# A nanobody against a DUF3717 protein, residue by residue

The target is a DUF3717 domain-containing protein from Pelagibacterium.

Target sequence: MKTLTRNELALMLVWTFRDQRVESAAKPHGDALALYCNVMALPVAEAATIVHHARSGDVPPSDPVALARWTRGMILLCDMLAQPMCSLSIAEADGKPAGLAA

Starting nanobody (VHH), numbered sequentially along the chain: EVQLVESGGRLVRTGGSLRLSCAASGLDSLVYEISWFRQAPGKEREVVADITLIDGSTWHADFVKGRFTISRDNAKNTVYLQMNSLKPEDTAVYYCARRRLLVRDSKPHWGQGTQVTVSS

This is the structural model for those sequences.
């Protein structure tokens, strides 16, 4: 059985916020609404970062501060979805880059 | 409403080939996992292959690896199982199933199944 990857979840966030326009749609897709509700349950900084980048499709963010918030939000979303996704990828993206700038 | 319709199951000889189809309704299929399962008489259902619709990534069980290929046609909203080098032990009812990836602990929605029989 295949596990859901971080990249797949990122694409589903873009589908939810950009393509389904869950924030403004009169009758949003039920699965988009479900993911939206999970995102809105995150801490404010992580939720804001996820929504901002999912709207534009800039996923994952290139900015290191945004990337750290994105990554924490993705870890929390994986847990909410009860998916055994990307535990190794989560560790790789946990904000410990080799050439850490400022 | 979810609707999964399998087709293509029939009698084939050992070594033959067969393509199964699963027509999935709705434009919202991108956040689904579509799977083929099979169930031989007196056995539990077992997963054969999966496809994640958002990016087209696939998985195949070891017992069919190299012989069966799951794929999809985005234009027709249809998922296929190409079955090559068929063996008598592949005889089973094959089911298409959909799982909602964004719903915690989602239970699969099952099609009605299609019978595949592989003769010696």
């Amino acid at each position: 059985m295949k596990t859901l990857t971080r990249n797949e979840l990122a694409l589903m966030l873009v589908w939810t916020f950009r393509d389904q326009r869950v924030e403004s749609a009169a009758k949003p897709h039920g699965d988009a609404l479900a993911l939206y509700c999970n995102v809105m349950a995150l801490p404010v900084a992580e939720a804001a970062t996820i929504v901002h980048h999912a709207r534009s499709g800039d996923v994952p963010p290139s900015d290191p501060v945004a990337l750290a918030r994105w990554t924490r939000g993705m870890i929390l979303l994986c847990d909410m979805l009860a998916q055994p996704m990307c535990s190794l990828s989560i560790a790789e993206a946990d904000g410990k880059p080799a050439g850490l700038a400022a | 409403e979810v609707q999964l319709v399998e087709s293509g199951g029939r009698l084939v000889r050992t070594g033959g080939s067969l393509r199964l189809s699963c027509a999935a309704s709705g434009l919202d299929s991108l956040v689904y996992e579509i799977s083929w399962f099979r169930q031989a008489p007196g056995k539990e259902r077992e997963v054969v292959a999966d496809i994640t619709l958002i990016d087209g990534s696939t998985w195949h069980a070891d017992f069919v690896k190299g012989r069966f290929t799951i794929s999809r046609d985005n234009a027709k909203n249809t998922v296929y199982l190409q079955m090559n080098s068929l063996k008598p032990e592949d005889t089973a009812v094959y089911y298409c199933a959909r799982r909602r990836l964004l719903v915690r602990d989602s239970k699969p929605h099952w099609g009605q199944g299609t019978q595949v029989t592989v003769s010696s």

All structures and binding outcomes here are computed predictions, and none has been measured.

## The CDR2 and CDR3 loops

The predicted effect of the first trial, D55K+L102W, is that binding gets much weaker. In the starting binder, Asp55 of CDR2 sits near the like-charged target Glu8, while Leu102 of CDR3 nestles among target Met12, Asp31 and Leu35. Lysine looks a natural partner for glutamate, yet the variant cannot be placed reliably on the target. Tryptophan may be too large for the leucine's niche, though either replacement could be responsible. The baseline, meaning the best design so far, remains the starting sequence.

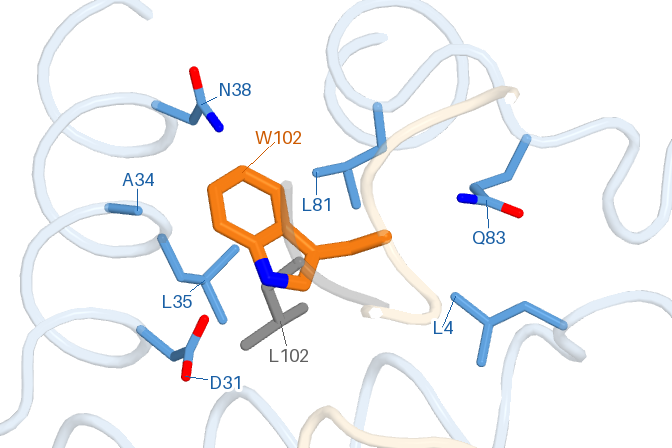
L102W overlaid on the earlier pose near target Asp31, Ala34 and Leu35, with the old side chain gray, the new one orange and target residues blue. The close-ups each come from a single predicted structure, whose polar contacts are dashed; the text counts only contacts that most of the models share.

On the prediction for trial 2, R104P would make binding far weaker. Arg104 in CDR3 hydrogen-bonds to the backbone of target Asp79 and Met80 and rests against target Ala82. Proline cannot donate those bonds and restricts the loop's shape, either of which may explain why no dependable complex emerges.

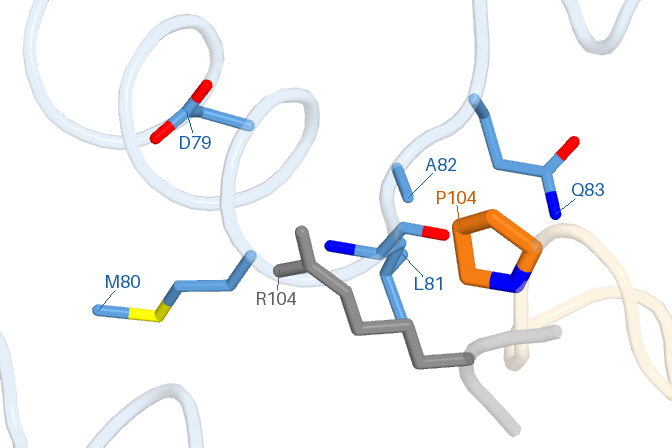
R104P overlaid on the earlier pose, beside target Asp79, Met80 and Ala82.

## CDR1 and the surface around target Trp15

If the binder is given V31L+T52P, as in trial 3, it is expected to bind the target much worse. Val31 of CDR1 fits against target Met12, Trp15 and Asp31, and Thr52 of CDR2 hydrogen-bonds to target Lys2 and touches target Glu8. The new contacts are uncertain. Leucine could crowd the valine's site, or proline could distort CDR2.

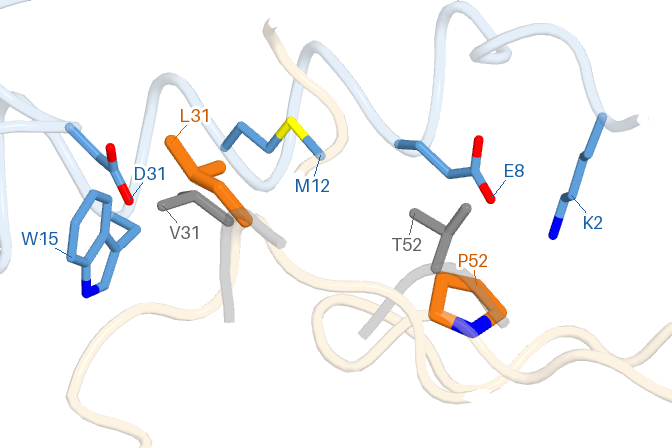
V31L+T52P with target Lys2, Glu8, Met12, Trp15 and Asp31.

In trial 4, the L30P+V31L+K107P change is predicted to hurt binding. The binder's Leu30 and Val31 both lean on target Trp15, whereas Lys107 in CDR3 has no lasting contact. The variant's position is unresolved. V31L has now appeared in two losing designs, which makes it a suspect without isolating its effect.

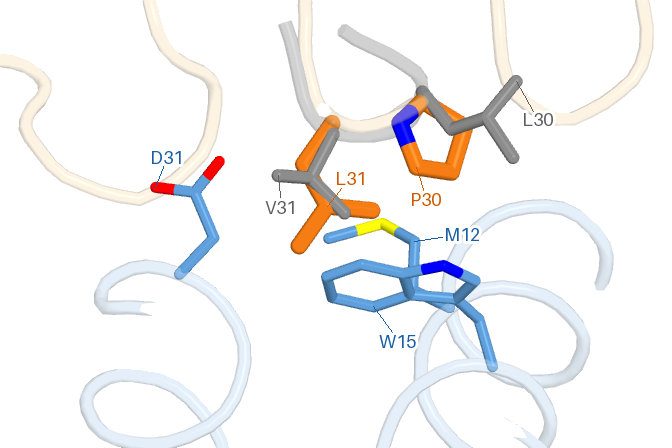
L30P and V31L beside target Met12, Trp15 and Asp31.

Against the baseline, Y32N in trial 5 is predicted to leave the nanobody a poorer binder. Tyr32 of CDR1 only grazes target His29 and Asp31, so its contacts hardly explain why the variant lacks a well-defined placement. The aromatic ring may help support the binder's own loops.

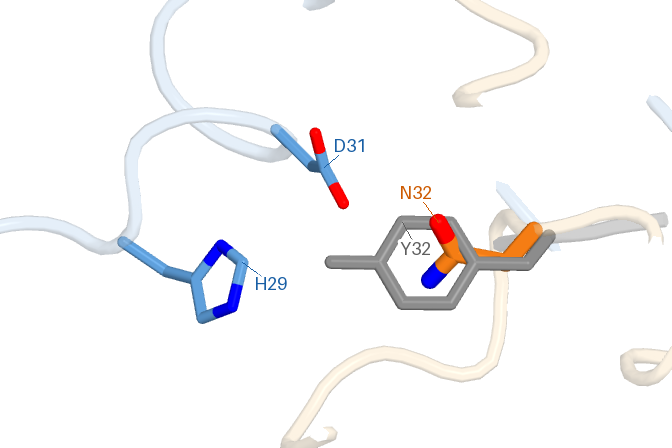
Y32N next to target His29 and Asp31.

If L30V+D50P+D55S is made, as in trial 6, binding is expected to be far poorer. These replacements alter the binder's contacts with target Trp15, Lys2 and Glu8 respectively, and no trustworthy arrangement results. D50P is a plausible cause, since it removes the CDR2 side chain that hydrogen-bonds to the backbone of target Lys2, but the three effects cannot be separated.

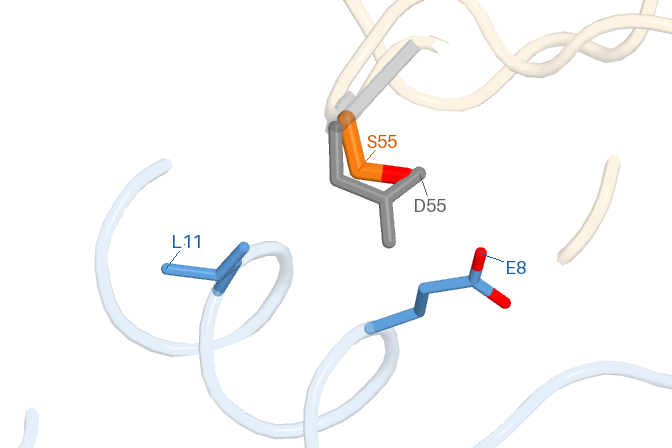
D55S superimposed on the earlier pose, near target Glu8 and Leu11.

The predicted effect of L30P alone, in trial 7, is that binding gets stronger. The binder's Pro30 lies against target Trp15, as the leucine did. A large hydrophobic side chain therefore seems unnecessary here, and the gain may come from the shape CDR1 adopts. The loss in trial 4 now points to V31L, K107P or their combination with this proline. L30P is carried forward into the baseline.

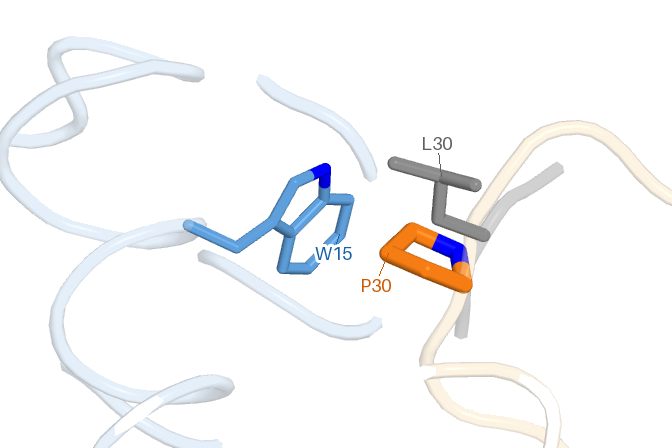
L30P beside target Trp15.

## The target's N-terminus and the CDR1 patch

On the prediction for trial 8, W59L would make binding weaker. Trp59 of CDR2 covers target Met1 and Lys2, while leucine reaches only the lysine. The binder shifts, gaining hydrogen bonds from its Ser29 to target Asp31 and from its Glu33 to the backbone of target Lys2, but its Val31, Thr52 and Leu102 each lose some packing. The broad indole ring apparently helps seat the binder in a way the new bonds do not make up for.

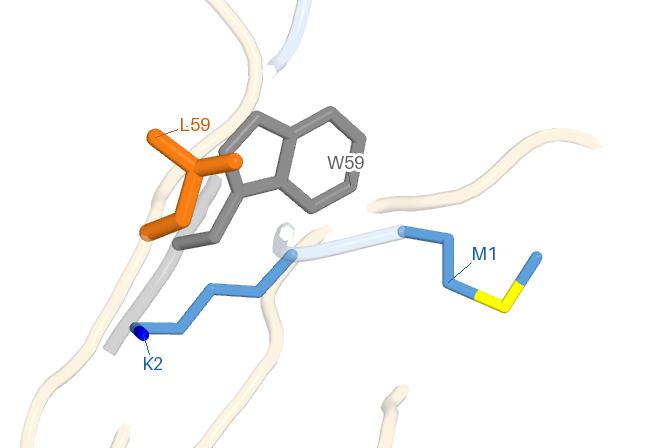
W59L with target Met1 and Lys2.

Given S29I+V31E+S57N in trial 9, the binder is predicted to bind much worse. In the baseline, its Ser29 touches target Trp15 and His29, and its Ser57 in CDR2 hydrogen-bonds to target Lys2 and Glu8. The variant's contacts cannot be read with confidence. One possible cause is V31E, which would put a negative charge against hydrophobic target Met12 and Trp15 and close to acidic target Asp31.

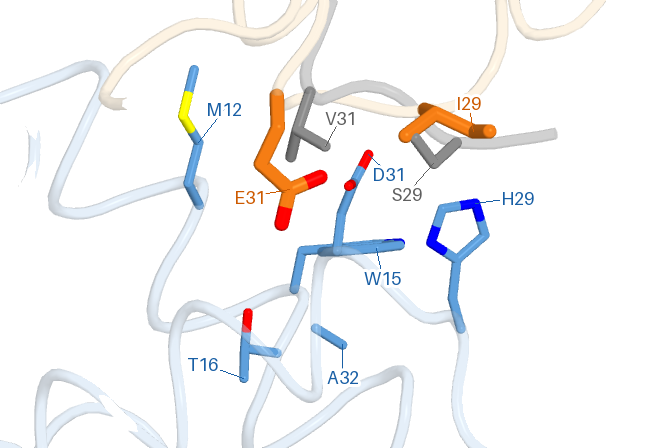
S29I and V31E overlaid on the earlier pose, among target Met12, Trp15, His29 and Asp31.

The S29Y+P30L+D55K change of trial 10 is expected to hurt binding badly. It restores the binder's Leu30 and adds a bulky neighbor near target Trp15, while reversing the charge facing target Glu8. No clear binding mode remains. As in trial 1, an appealing charge pair fails to carry the design, although D55K is again mixed with other replacements.

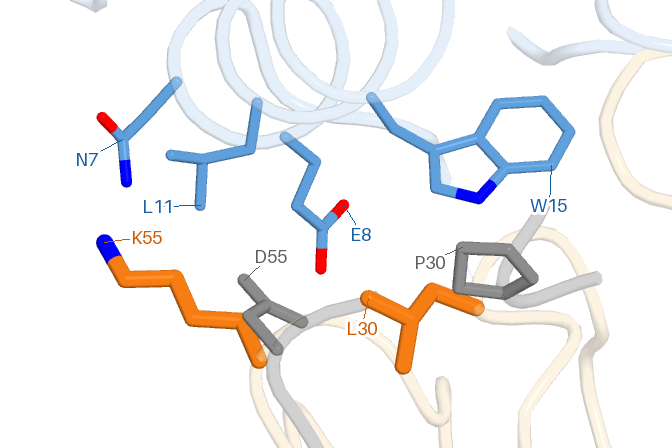
P30L and D55K with target Asn7, Glu8, Leu11 and Trp15.

Against the baseline, E33M+D50I in trial 11 is predicted to yield a far poorer binder. Glu33 of CDR1 only skims target Met1 and Lys2. Both new side chains touch that lysine, but the hydrogen bond from the binder's Asp50 to its backbone disappears. The binder moves, and although its Ser29 gains a hydrogen bond to target Asp31, its Val31, Asp55 and Trp59 lose their packing against target Trp15, Glu8 and Lys2 respectively. Hydrophobic contact seems a poor substitute for a directional bond here.

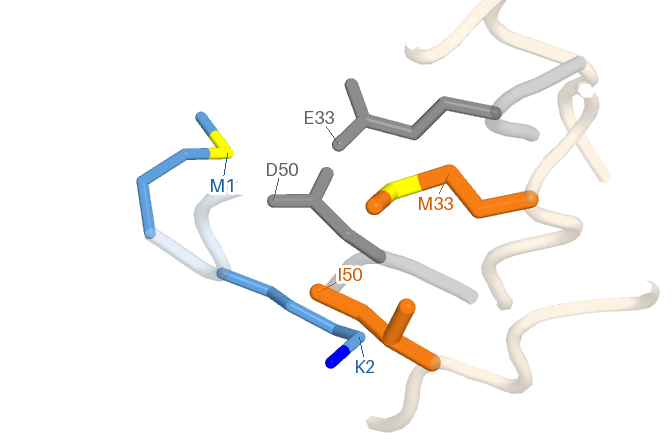
E33M+D50I beside target Met1 and Lys2.

## CDR2 around target Glu8

If T52Y+D55S is made, as in trial 12, binding is expected to be better. The binder's Thr52 simply rests against target Lys2 and Glu8 in the baseline. Tyrosine extends that packing to target Thr3 and Leu4 and hydrogen-bonds to the backbone of target Lys2 and Leu4. The binder's Ser55 replaces a like-charge encounter with a hydrogen bond to target Glu8, though its Ser57 loses a bond to the same residue. Either replacement could supply the gain, and both join Pro30 in the baseline.

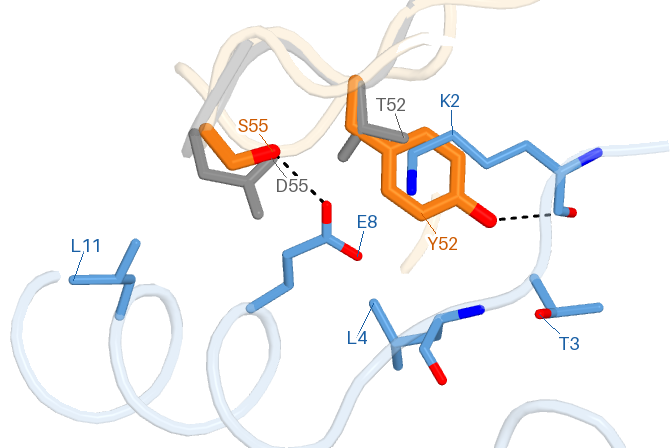
T52Y+D55S near target Lys2, Thr3, Leu4 and Glu8, with the old binder overlaid on the new pose.

The predicted effect of I54F+S55M in trial 13 is that binding gets much weaker. The binder's Ile54 fits against target Glu8, Leu11 and Met12 on a helix face, where a rigid phenyl ring may be too large. Methionine also gives up the serine's hydrogen bond to target Glu8. With no reliable model of the complex, both explanations remain open.

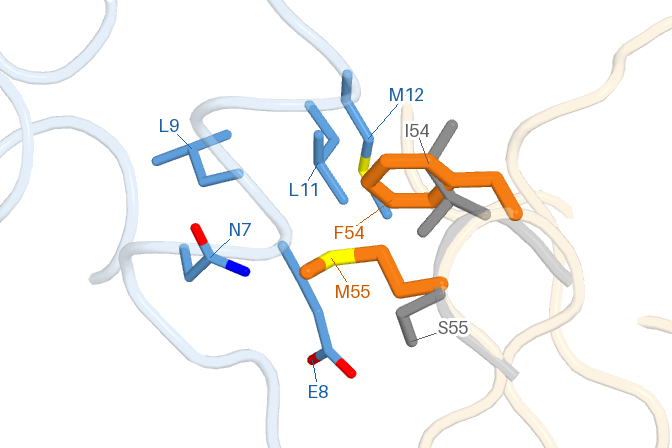
I54F+S55M superimposed on the earlier pose, facing target Glu8, Leu11 and Met12.

On the prediction for trial 14, P30D+Y52T+S55D would make binding stronger. The two reversions give up the tyrosine's backbone bonds and return a negative charge beside target Glu8, while the binder's Asp30, unlike the proline against target Trp15, makes no persistent contact. The binder's Ser57 regains its bond to target Glu8 and its Leu102 now reaches target Trp15, while its Ser29, Val31 and Asp50 lose some packing.

These contacts do not readily explain the gain. However, the design differs from that of trial 7 only by P30D and ranks above it, so aspartate is the preferred residue in this background. A polar side chain may face solvent more comfortably and let CDR1 settle differently. This design becomes the baseline.

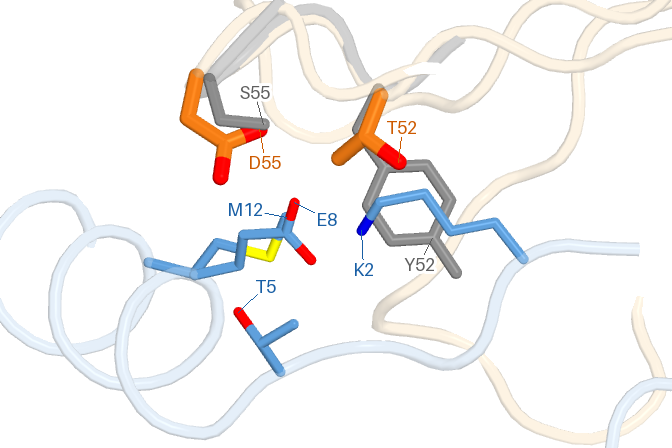
Y52T and S55D near target Lys2, Thr5, Glu8 and Met12, with the old binder overlaid on the new pose.

If the binder is given T52Y+S57Y in trial 15, it is expected to bind much worse. Its Thr52 and Ser57 both contact target Lys2 and Glu8, and the variant finds no convincing fit. Because Tyr52 was accommodated in trial 12, suspicion falls on the lost serine hydrogen bond or on crowding between two tyrosines, though binder positions 30 and 55 also differ from that design.

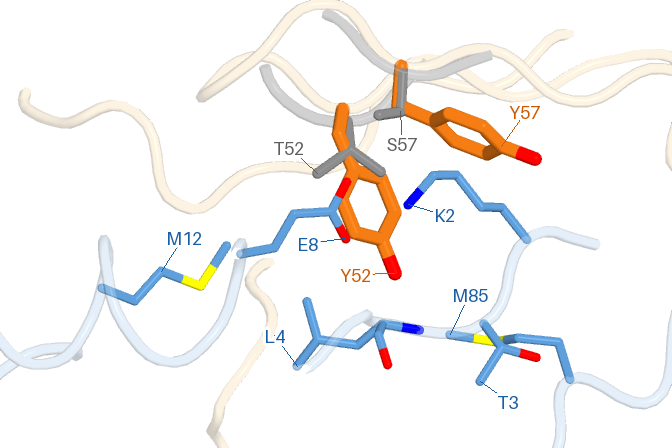
T52Y+S57Y overlaid on the earlier pose, with target Lys2, Thr3, Leu4 and Glu8.

## CDR3 near target Met12 and Met85

In trial 16, the L101I+D105S change is predicted to hurt binding severely. Leu101 of CDR3 presses against target Met12, while the binder's Asp105 makes only glancing contact with target Gln83. The new arrangement is uncertain. Isoleucine branches closer to the backbone and may fit poorly despite being similarly hydrophobic, or the aspartate may help shape the loop.

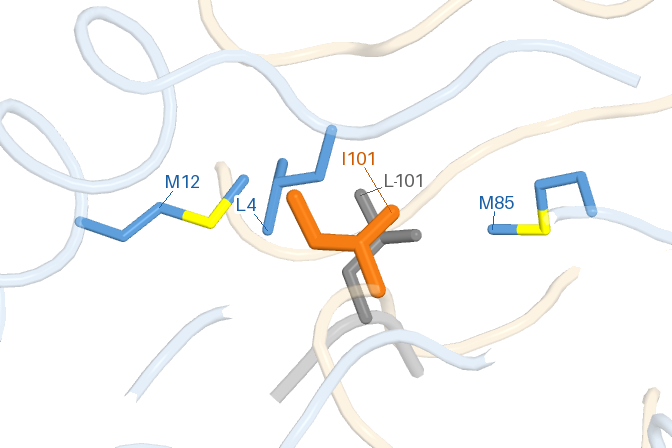
L101I superimposed on the earlier pose, near target Leu4, Met12 and Met85.

Against the baseline, R99Y in trial 17 is predicted to make a far poorer binder. Arg99 of CDR3 lies alongside target Met85. Tyrosine often pairs well with methionine, yet this variant cannot be positioned with confidence. The arginine's flexibility or charge may matter in ways this contact does not reveal.

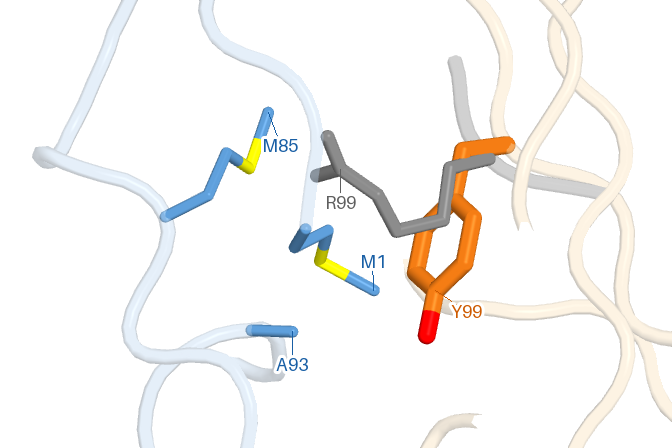
R99Y overlaid on the earlier pose, with target Met1, Met85 and Ala93.

## The edge at target His29

If D28R is made, as in trial 18, binding is expected to be far poorer. In the baseline, Asp28 of CDR1 sits against target His29 and hydrogen-bonds to it. Arginine is longer, oppositely charged and a hydrogen-bond donor rather than an acceptor. It probably breaks this pairing, and the variant has no settled placement.

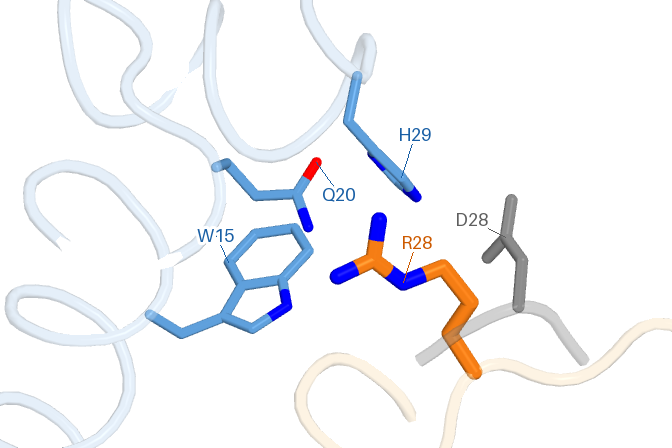
D28R overlaid on the earlier pose, beside target Trp15, Gln20 and His29.

The predicted effect of D28T+W59I+R104W in trial 19 is that binding gets much weaker. The replacements remove the carboxylate bonded to target His29 and the ring covering target Met1 and Lys2. They also put a bulky ring in place of the binder's Arg104, which now only brushes target Asp79, Met80, Leu81 and Gln83. The new contacts are unresolved, but the loss agrees with the earlier single replacements at binder positions 28 and 59.

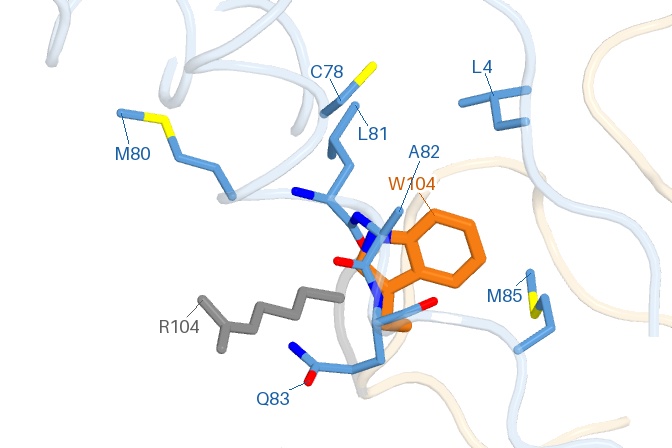
R104W superimposed on the earlier pose, near target Met80, Leu81, Ala82 and Gln83.

## The interface as a whole

The best design comes from trial 14. It differs from the start only by L30D, yet it is predicted to bind far better, with a confidently modelled interface.

Final sequence: EVQLVESGGRLVRTGGSLRLSCAASGLDSDVYEISWFRQAPGKEREVVADITLIDGSTWHADFVKGRFTISRDNAKNTVYLQMNSLKPEDTAVYYCARRRLLVRDSKPHWGQGTQVTVSS

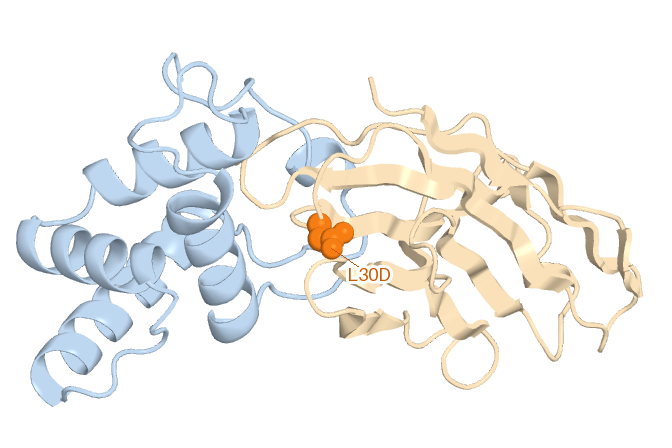
The whole final complex, with the target pale blue, the binder pale orange and the L30D side chain as orange spheres.

In CDR1, the predictions favor Asp28 bonded to target His29, a small Ser29 beside target Trp15 and a compact, hydrophobic Val31 against target Met12 and Trp15. At binder position 30 they prefer aspartate to proline and proline to leucine, even though aspartate holds no lasting contact. The binder's Tyr32 is also worth keeping.

In CDR2, they favor Asp50 bonded to the backbone of target Lys2, with a broad Trp59 joining framework Val47 against target Met1. The binder's Ile54 supplies aliphatic packing against the target helix, and its Ser57 offers a small hydroxyl to target Glu8. Binder positions 52 and 55 accept threonine with aspartate, or tyrosine with serine. The latter pair does better alongside Pro30 and is untested with Asp30.

In CDR3, the favored design keeps Arg99 against target Met85 and Arg100, which is never varied, in a salt bridge with target Asp31. Its Leu101 and Leu102 cover target Met12, with Leu102 also reaching target Trp15, Asp31 and Leu35.

The predictions argue against proline at binder position 104, tyrosine at 99, arginine at 28 and a smaller side chain at 59. More tentatively, since the evidence comes from combined replacements, they discourage removing the binder's Asp50, placing lysine at 55, or adding bulk at 29, 31, 54, 57 and 102.